The target is an anti-sigma factor antagonist from Succinivibrionaceae.

Target sequence: MQVTTSKLENKTLFAIDGRIDATTAPQLENTMLGKTQEASEAVLVDFSNVEYISSAGLRTMLKLAKLCNSKKLALRLFGLKPNVLEVFKVSGFSGIIKINADLNEALSSL

Starting nanobody, numbered sequentially along the chain: QVQLQESGGGLVQAGGSLRLSCAASGSISSIDLAGWYRQAPGKQREFVAISVVFGVGYAGSVKGRFTISRDNAKNTVYLQMNSLEPEDTAVYYCNVFDGDAEYWGQGTQVTVSA

This is the structural model for those sequences.
């Protein structure tokens, strides 16, 4: 699992590649929470190369969402493959974290 | 050890209301996520409601009829169920994540008669 951080204007973009499970979630958490401390306006998370997410991964996303809320940052996830989106839906996370189809939709929702 | 105890289930006529409670016992520092799930006989467990510090979410089939709430001082999670339908008949389970570990209750039966 790899995570790339980049800037898009005043927004922070994370791109995740691979599986998010109990063994990879700590690295993802450390990177995203660390970089979000210096973020402004919004945090965007690209899921287009994420093939799998476990309950540990969902809790990592909860921690990110909680941090963004405390810092008044918008949070948007986008590009979720159908199987990954289903995990968010059946767990109820899609009702508390905003998910868009792609980057353009995520940006338009800000 | 944290244990979750659901209560408030029972038999109710269609159109009626029930309020479920889920009390956490033991040393729990916070409730980062609270949820309600249900399982009807022969079906998979399904999401009903979720509460986090920054929002709440509902399954489409219960939206507008059910309300999740919580009392952090009492470490208790609630599900107010209004306008109950026979399709709501299931065992209802409480789920809590305290930032470190996940806990599940044993379930409480809700039966809605026509």

All structures and binding outcomes here are computed predictions, not measurements.

The complex between the target and the D32K variant is predicted to hold together far less tightly than that of the starting nanobody, which remains the working design. Binder residue D32, in CDR1, forms a salt bridge with target K66, and with lysine in its place no reliable binding pose emerges. The likely cause is that an attraction between opposite charges becomes a repulsion between two positive ones.

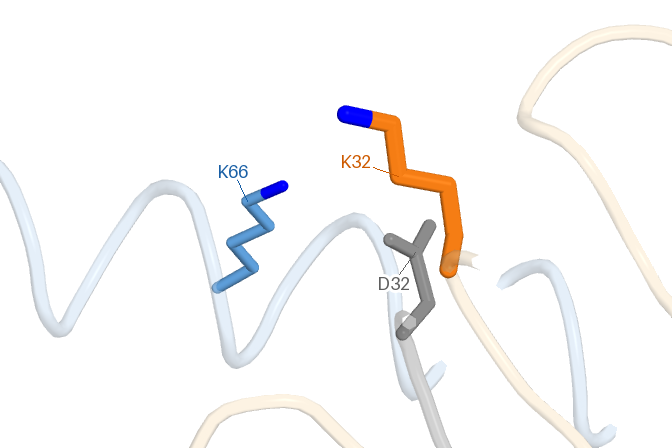
D32K beside target K66, with the old side chain in gray, the new one in orange and the target residue in blue. Only one of the repeated predictions is pictured each time, with dashes for its possible hydrogen bonds; the description keeps to bonds found in a majority of the models.

The combination of D32P, I50P, F54L and G55P greatly weakens predicted affinity and is set aside. In the working design, besides the D32 salt bridge, CDR2 residue I50 rests on target G92, F93 and I96, while binder F54 covers target L62, A65, K66, N69 and I96. The variant cannot be placed with confidence. Three prolines could distort the binding loops as well as remove contacts, but no single substitution can be blamed.

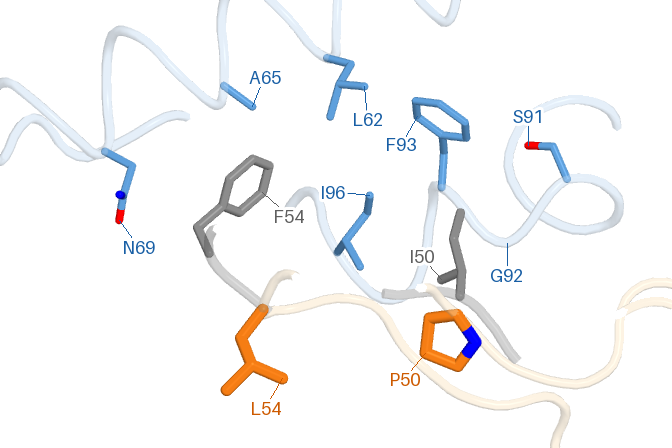
F54L and I50P, overlaid on the working design's pose, near target L62, A65, N69, F93 and I96.

The F54L substitution alone severely compromises predicted affinity and is not kept. The broad contact between this CDR2 ring and the target's helices gives way to an uncertain pose. Leucine is still hydrophobic, so the site appears to need more than nonpolar character, perhaps the reach and flat face of an aromatic ring.

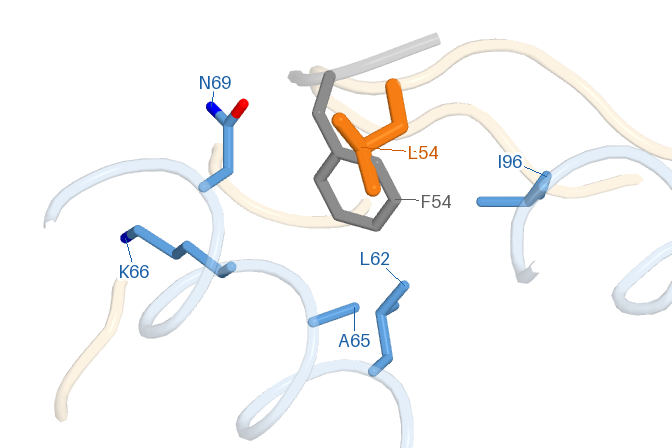
F54L among target L62, A65, K66, N69 and I96.

Under L33H, the computed affinity falls far below that of the working design. Binder L33, in CDR1, lies against target L62 and F93, whereas the histidine variant finds no dependable placement. A polar ring is probably a poor partner for two hydrophobic side chains that cannot satisfy its hydrogen-bonding groups.

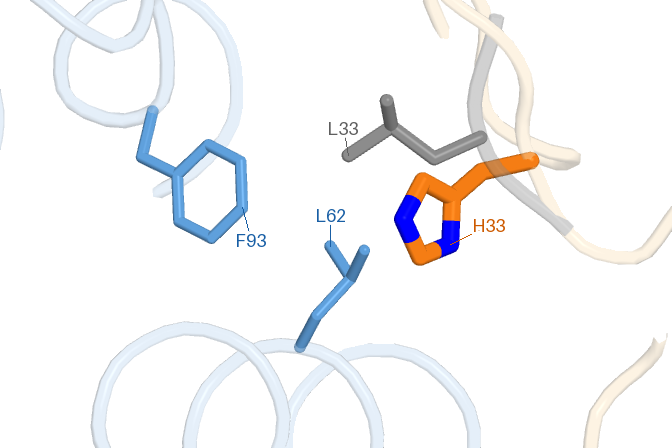
L33H beside target L62 and F93.

What is modeled next is F54I, and it appears to impair binding severely. No trustworthy pose replaces the one in which phenylalanine spans the target surface from L62 to N69 and touches I96. Both leucine and isoleucine now fall short at this position, which points to lost size or aromatic character more than to a particular branching pattern.

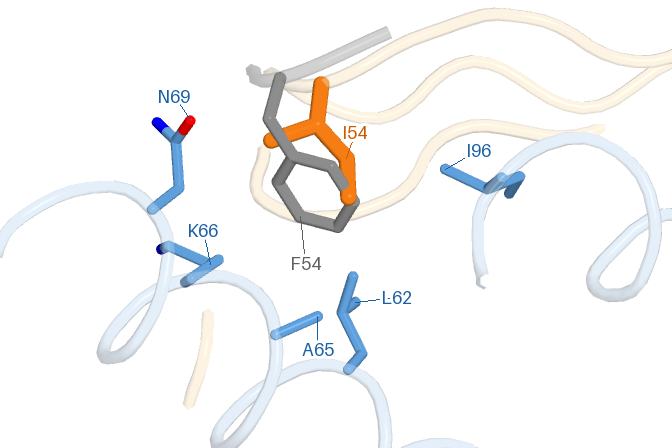
F54I among target L62, A65, K66, N69 and I96.

The G55A variant is predicted to bind the target more tightly than the working design. Glycine at this CDR2 position only grazes target I96, while alanine packs against it, and the neighboring binder residue F54 gives up its own contact with I96. The added methyl group plausibly fills a small hydrophobic gap and may also steady the loop. G55A is carried forward into the working design.

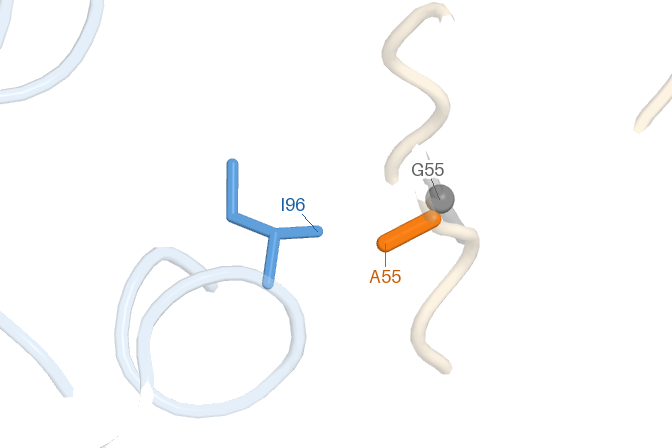
G55A beside target I96.

Taken together, L33Y, G57A, F97Y and G99R sharply weaken predicted affinity, and none is retained. Binder Y33 keeps leucine's partners, target L62 and F93, and binder A57 settles against target G95. In CDR3, Y97 still meets target R59 and L62 but loses K63, which binder R99 only brushes. Elsewhere, binder D100 gains a salt bridge to target K63, and binder I50 loses target F93. These mixed changes do not explain so large a decline.

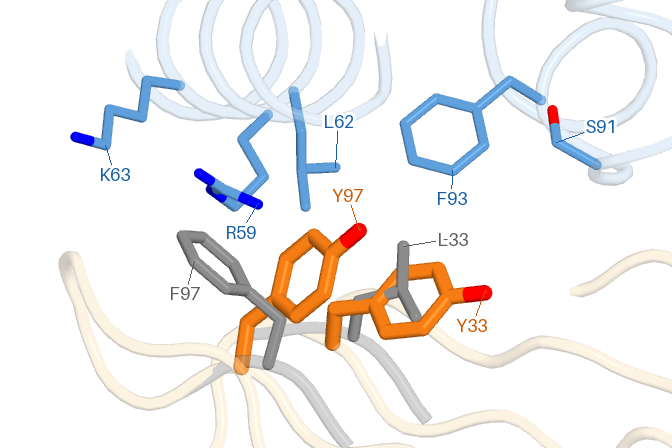
F97Y and L33Y with target R59, L62, K63, S91 and F93.

The I50A substitution heavily compromises modeled affinity, so isoleucine stays. Binder I50 reaches across target G92, F93 and I96, and trimming it to a methyl group leaves the complex without a convincing pose. The larger side chain probably fills space over this hydrophobic patch that alanine would leave empty.

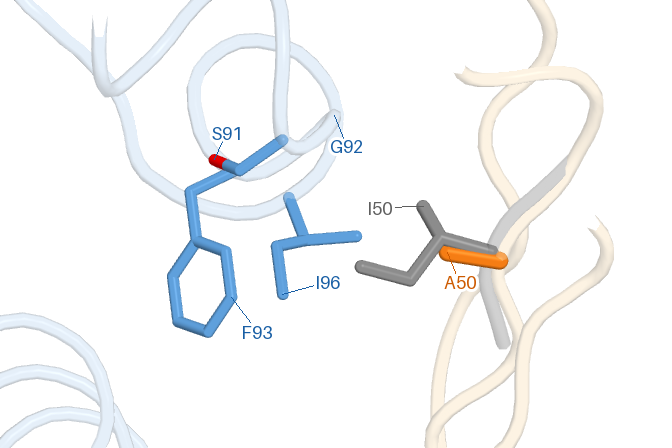
I50A, overlaid on the working design's pose, near target S91, G92, F93 and I96.

Under A55I, the binder's predicted affinity drops steeply. Alanine fits against target I96, but the isoleucine variant has no well-defined docking arrangement. Since alanine is favored over both glycine and isoleucine, the position seems to reward a little bulk while lacking the room, or the backbone geometry, for a large branched side chain.

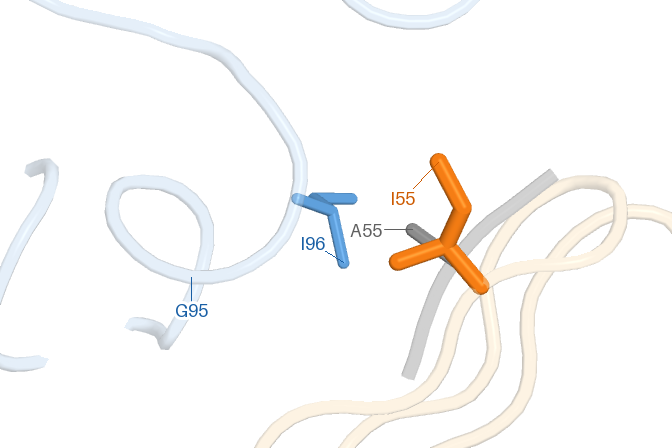
A55I, overlaid on the working design's pose, near target G95 and I96.

The next model combines D32W, L33Y, F54T and F97D, which appear to impair binding greatly. The substitutions remove the acid paired with target K66, enlarge the residue facing target L62 and F93, and take away two contacting rings. One of these, binder F97, lies along target R59, L62 and K63. Aspartate might seem suited to those basic neighbors, but the variant yields no credible pose, and its individual effect cannot be separated.

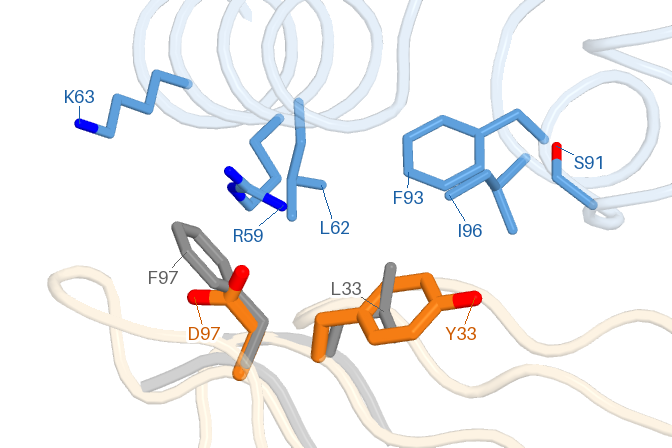
F97D and L33Y, overlaid on the working design's pose, near target R59, L62, K63 and F93.

The D32E variant is expected to bind about as tightly as the working design, which keeps its aspartate. Glutamate preserves the salt bridge with target K66, although it no longer packs against that lysine, and binder F97 loses touch with target L62. Set beside D32K, this suggests that negative charge matters more here than exact side-chain length.

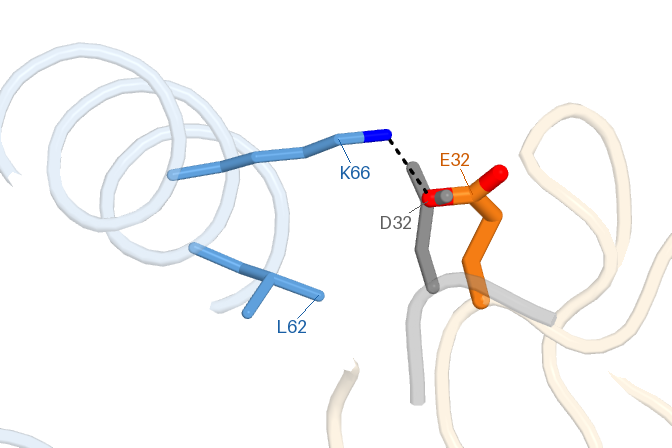
D32E beside target L62 and K66.

As for L33F, it weakens predicted affinity and is not adopted. Phenylalanine meets the same target residues as leucine, L62 and F93, and binder G99 even gains a backbone hydrogen bond to target K63. The contacts do not account for the loss, though the larger ring may fit less comfortably.

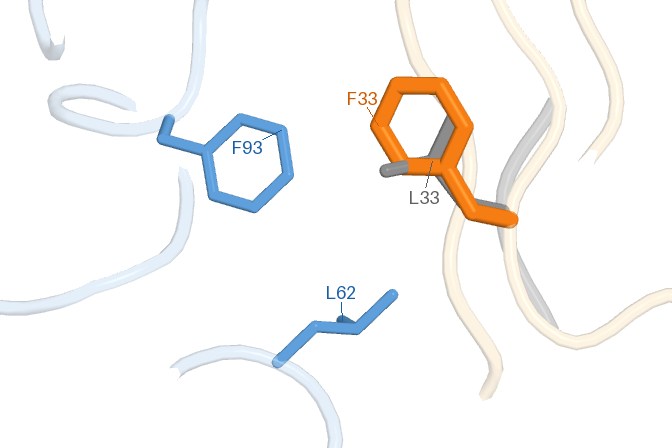
L33F beside target L62 and F93.

The L33I substitution severely compromises computed affinity. Where leucine nestles against target L62 and F93, its isomer gives no reliable pose. The two have the same size and similar hydrophobicity, so shape is the likely difference: isoleucine branches next to the backbone, and leucine one carbon farther out. Together with the histidine and phenylalanine variants, this suggests a site closely matched to leucine.

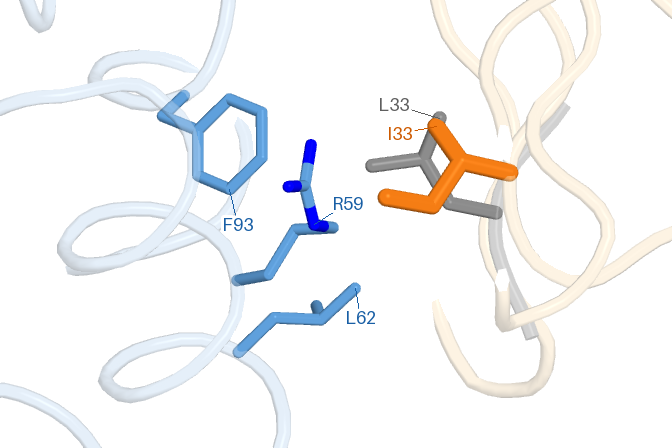
L33I with target R59, L62 and F93.

Under G57D, G99R, A101G and E102N together, predicted affinity rises, and all four enter the working design. Binder D57 rests on target G95, which glycine only skimmed. In CDR3, a glancing contact at position 99 becomes backbone hydrogen bonds from R99 to target R59 and K63, and G101 comes just within reach of target R59. The salt bridge from binder E102 to target R59 disappears, with N102 only grazing target S55.

Unchanged residues also shift: binder F54 regains target I96, and binder F97 adds target L58 and F93. A resettled CDR3 may more than repay the lost salt bridge, but the credit belongs to the group. G99R also appears in an earlier combination that fares poorly, so arginine here is no guarantee of a gain.

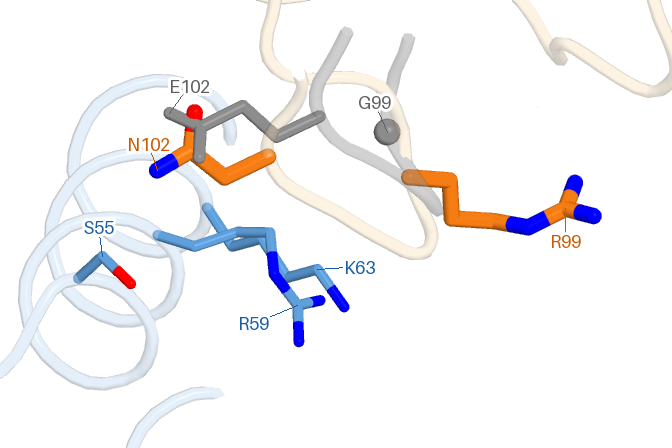
G99R and E102N with target S55, R59 and K63.

Modeled on this new background, the set I50L, F97I, D98A and G101M appears to impair binding drastically and is dropped. The variant's placement is uncertain. Binder D98 and G101 have only marginal contact with target R59 in the working design, whereas I50 and F97 both press on target F93 and its surroundings. Reshaping those two packing residues is the more plausible cause, though neither substitution is tested alone.

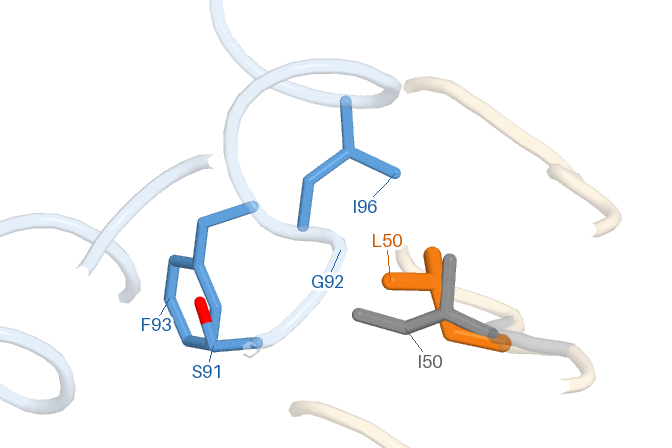
I50L, overlaid on the working design's pose, near target S91, G92, F93 and I96.

The complex with the variant carrying I50L, A55D, R99V and G101R is predicted to be far looser than that of the working design, and no dependable pose is found. A55D puts a charge where alanine meets hydrophobic target I96, I50L reshapes another contact with that residue, and R99V alters the position that hydrogen bonds to target R59 and K63. G101R also adds positive charge near target R59. I50L is shared with the previous variant, which makes it a suspect without proving it responsible.

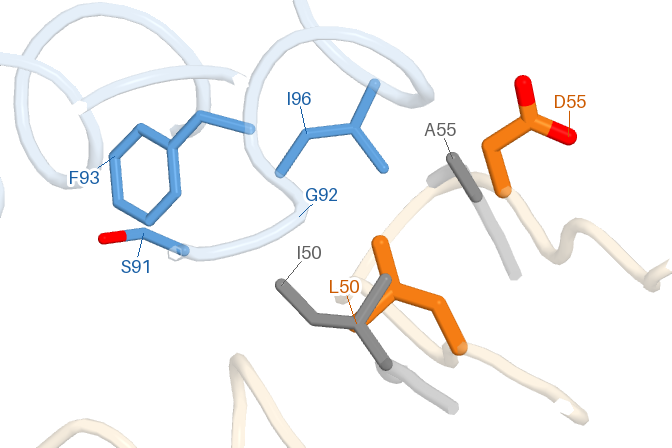
I50L and A55D with target S91, G92, F93 and I96.

The F54W substitution boosts predicted affinity and is carried forward. In the working design, phenylalanine touches target A65, K66, N69 and I96. Tryptophan keeps the first three, adds target L62 and forms a hydrogen bond to the backbone of target I96, while binder F97 loses target L58. The indole offers both a wider aromatic face and an NH donor, which probably explains the gain and agrees with the poor showing of the smaller leucine and isoleucine.

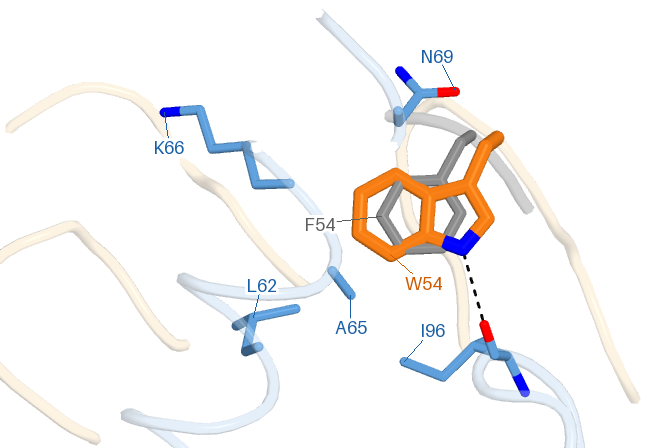
F54W among target L62, A65, K66, N69 and I96.

The best design overall carries F54W, G55A, G57D, G99R, A101G and E102N, and it is predicted to bind far better than the starting nanobody, with a confidently modeled interface.

Final sequence: QVQLQESGGGLVQAGGSLRLSCAASGSISSIDLAGWYRQAPGKQREFVAISVVWAVDYAGSVKGRFTISRDNAKNTVYLQMNSLEPEDTAVYYCNVFDRDGNYWGQGTQVTVSA

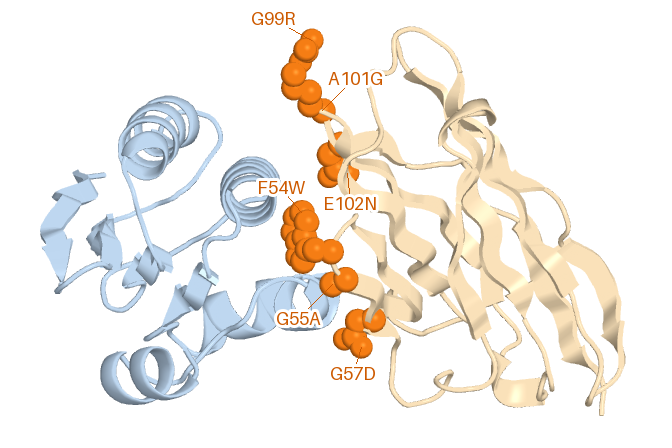
The final complex, with the target in pale blue, the binder in pale orange and the side chains that differ from the start as orange spheres.

The predictions favor a binder that closely fits the hydrophobic patch formed by target L62, F93 and I96. On the binder, that means leucine at 33, isoleucine at 50, a small alanine at 55 and a large aromatic residue at 54, preferably tryptophan with its added hydrogen bond. Binder V52 and F97 also cover this patch, while framework residues Y37 and F47 meet target S91 and G92, although none of these four is varied on its own.

At the positively charged edge of the site, the predictions favor an acid at binder position 32, either aspartate or glutamate, opposite target K66. They also favor binder D57, R99, G101 and N102 as a set, which brings packing against target G95 and backbone hydrogen bonds to target R59 and K63. They argue against a positive charge at binder position 32, a polar, aromatic or differently branched residue at 33, truncation at 50, an aliphatic replacement at 54 and a bulky branched side chain at 55. Even a swap as conservative as leucine to isoleucine can cost much of the predicted binding, so hydrophobic residues need to be chosen for their shape as well as their chemistry.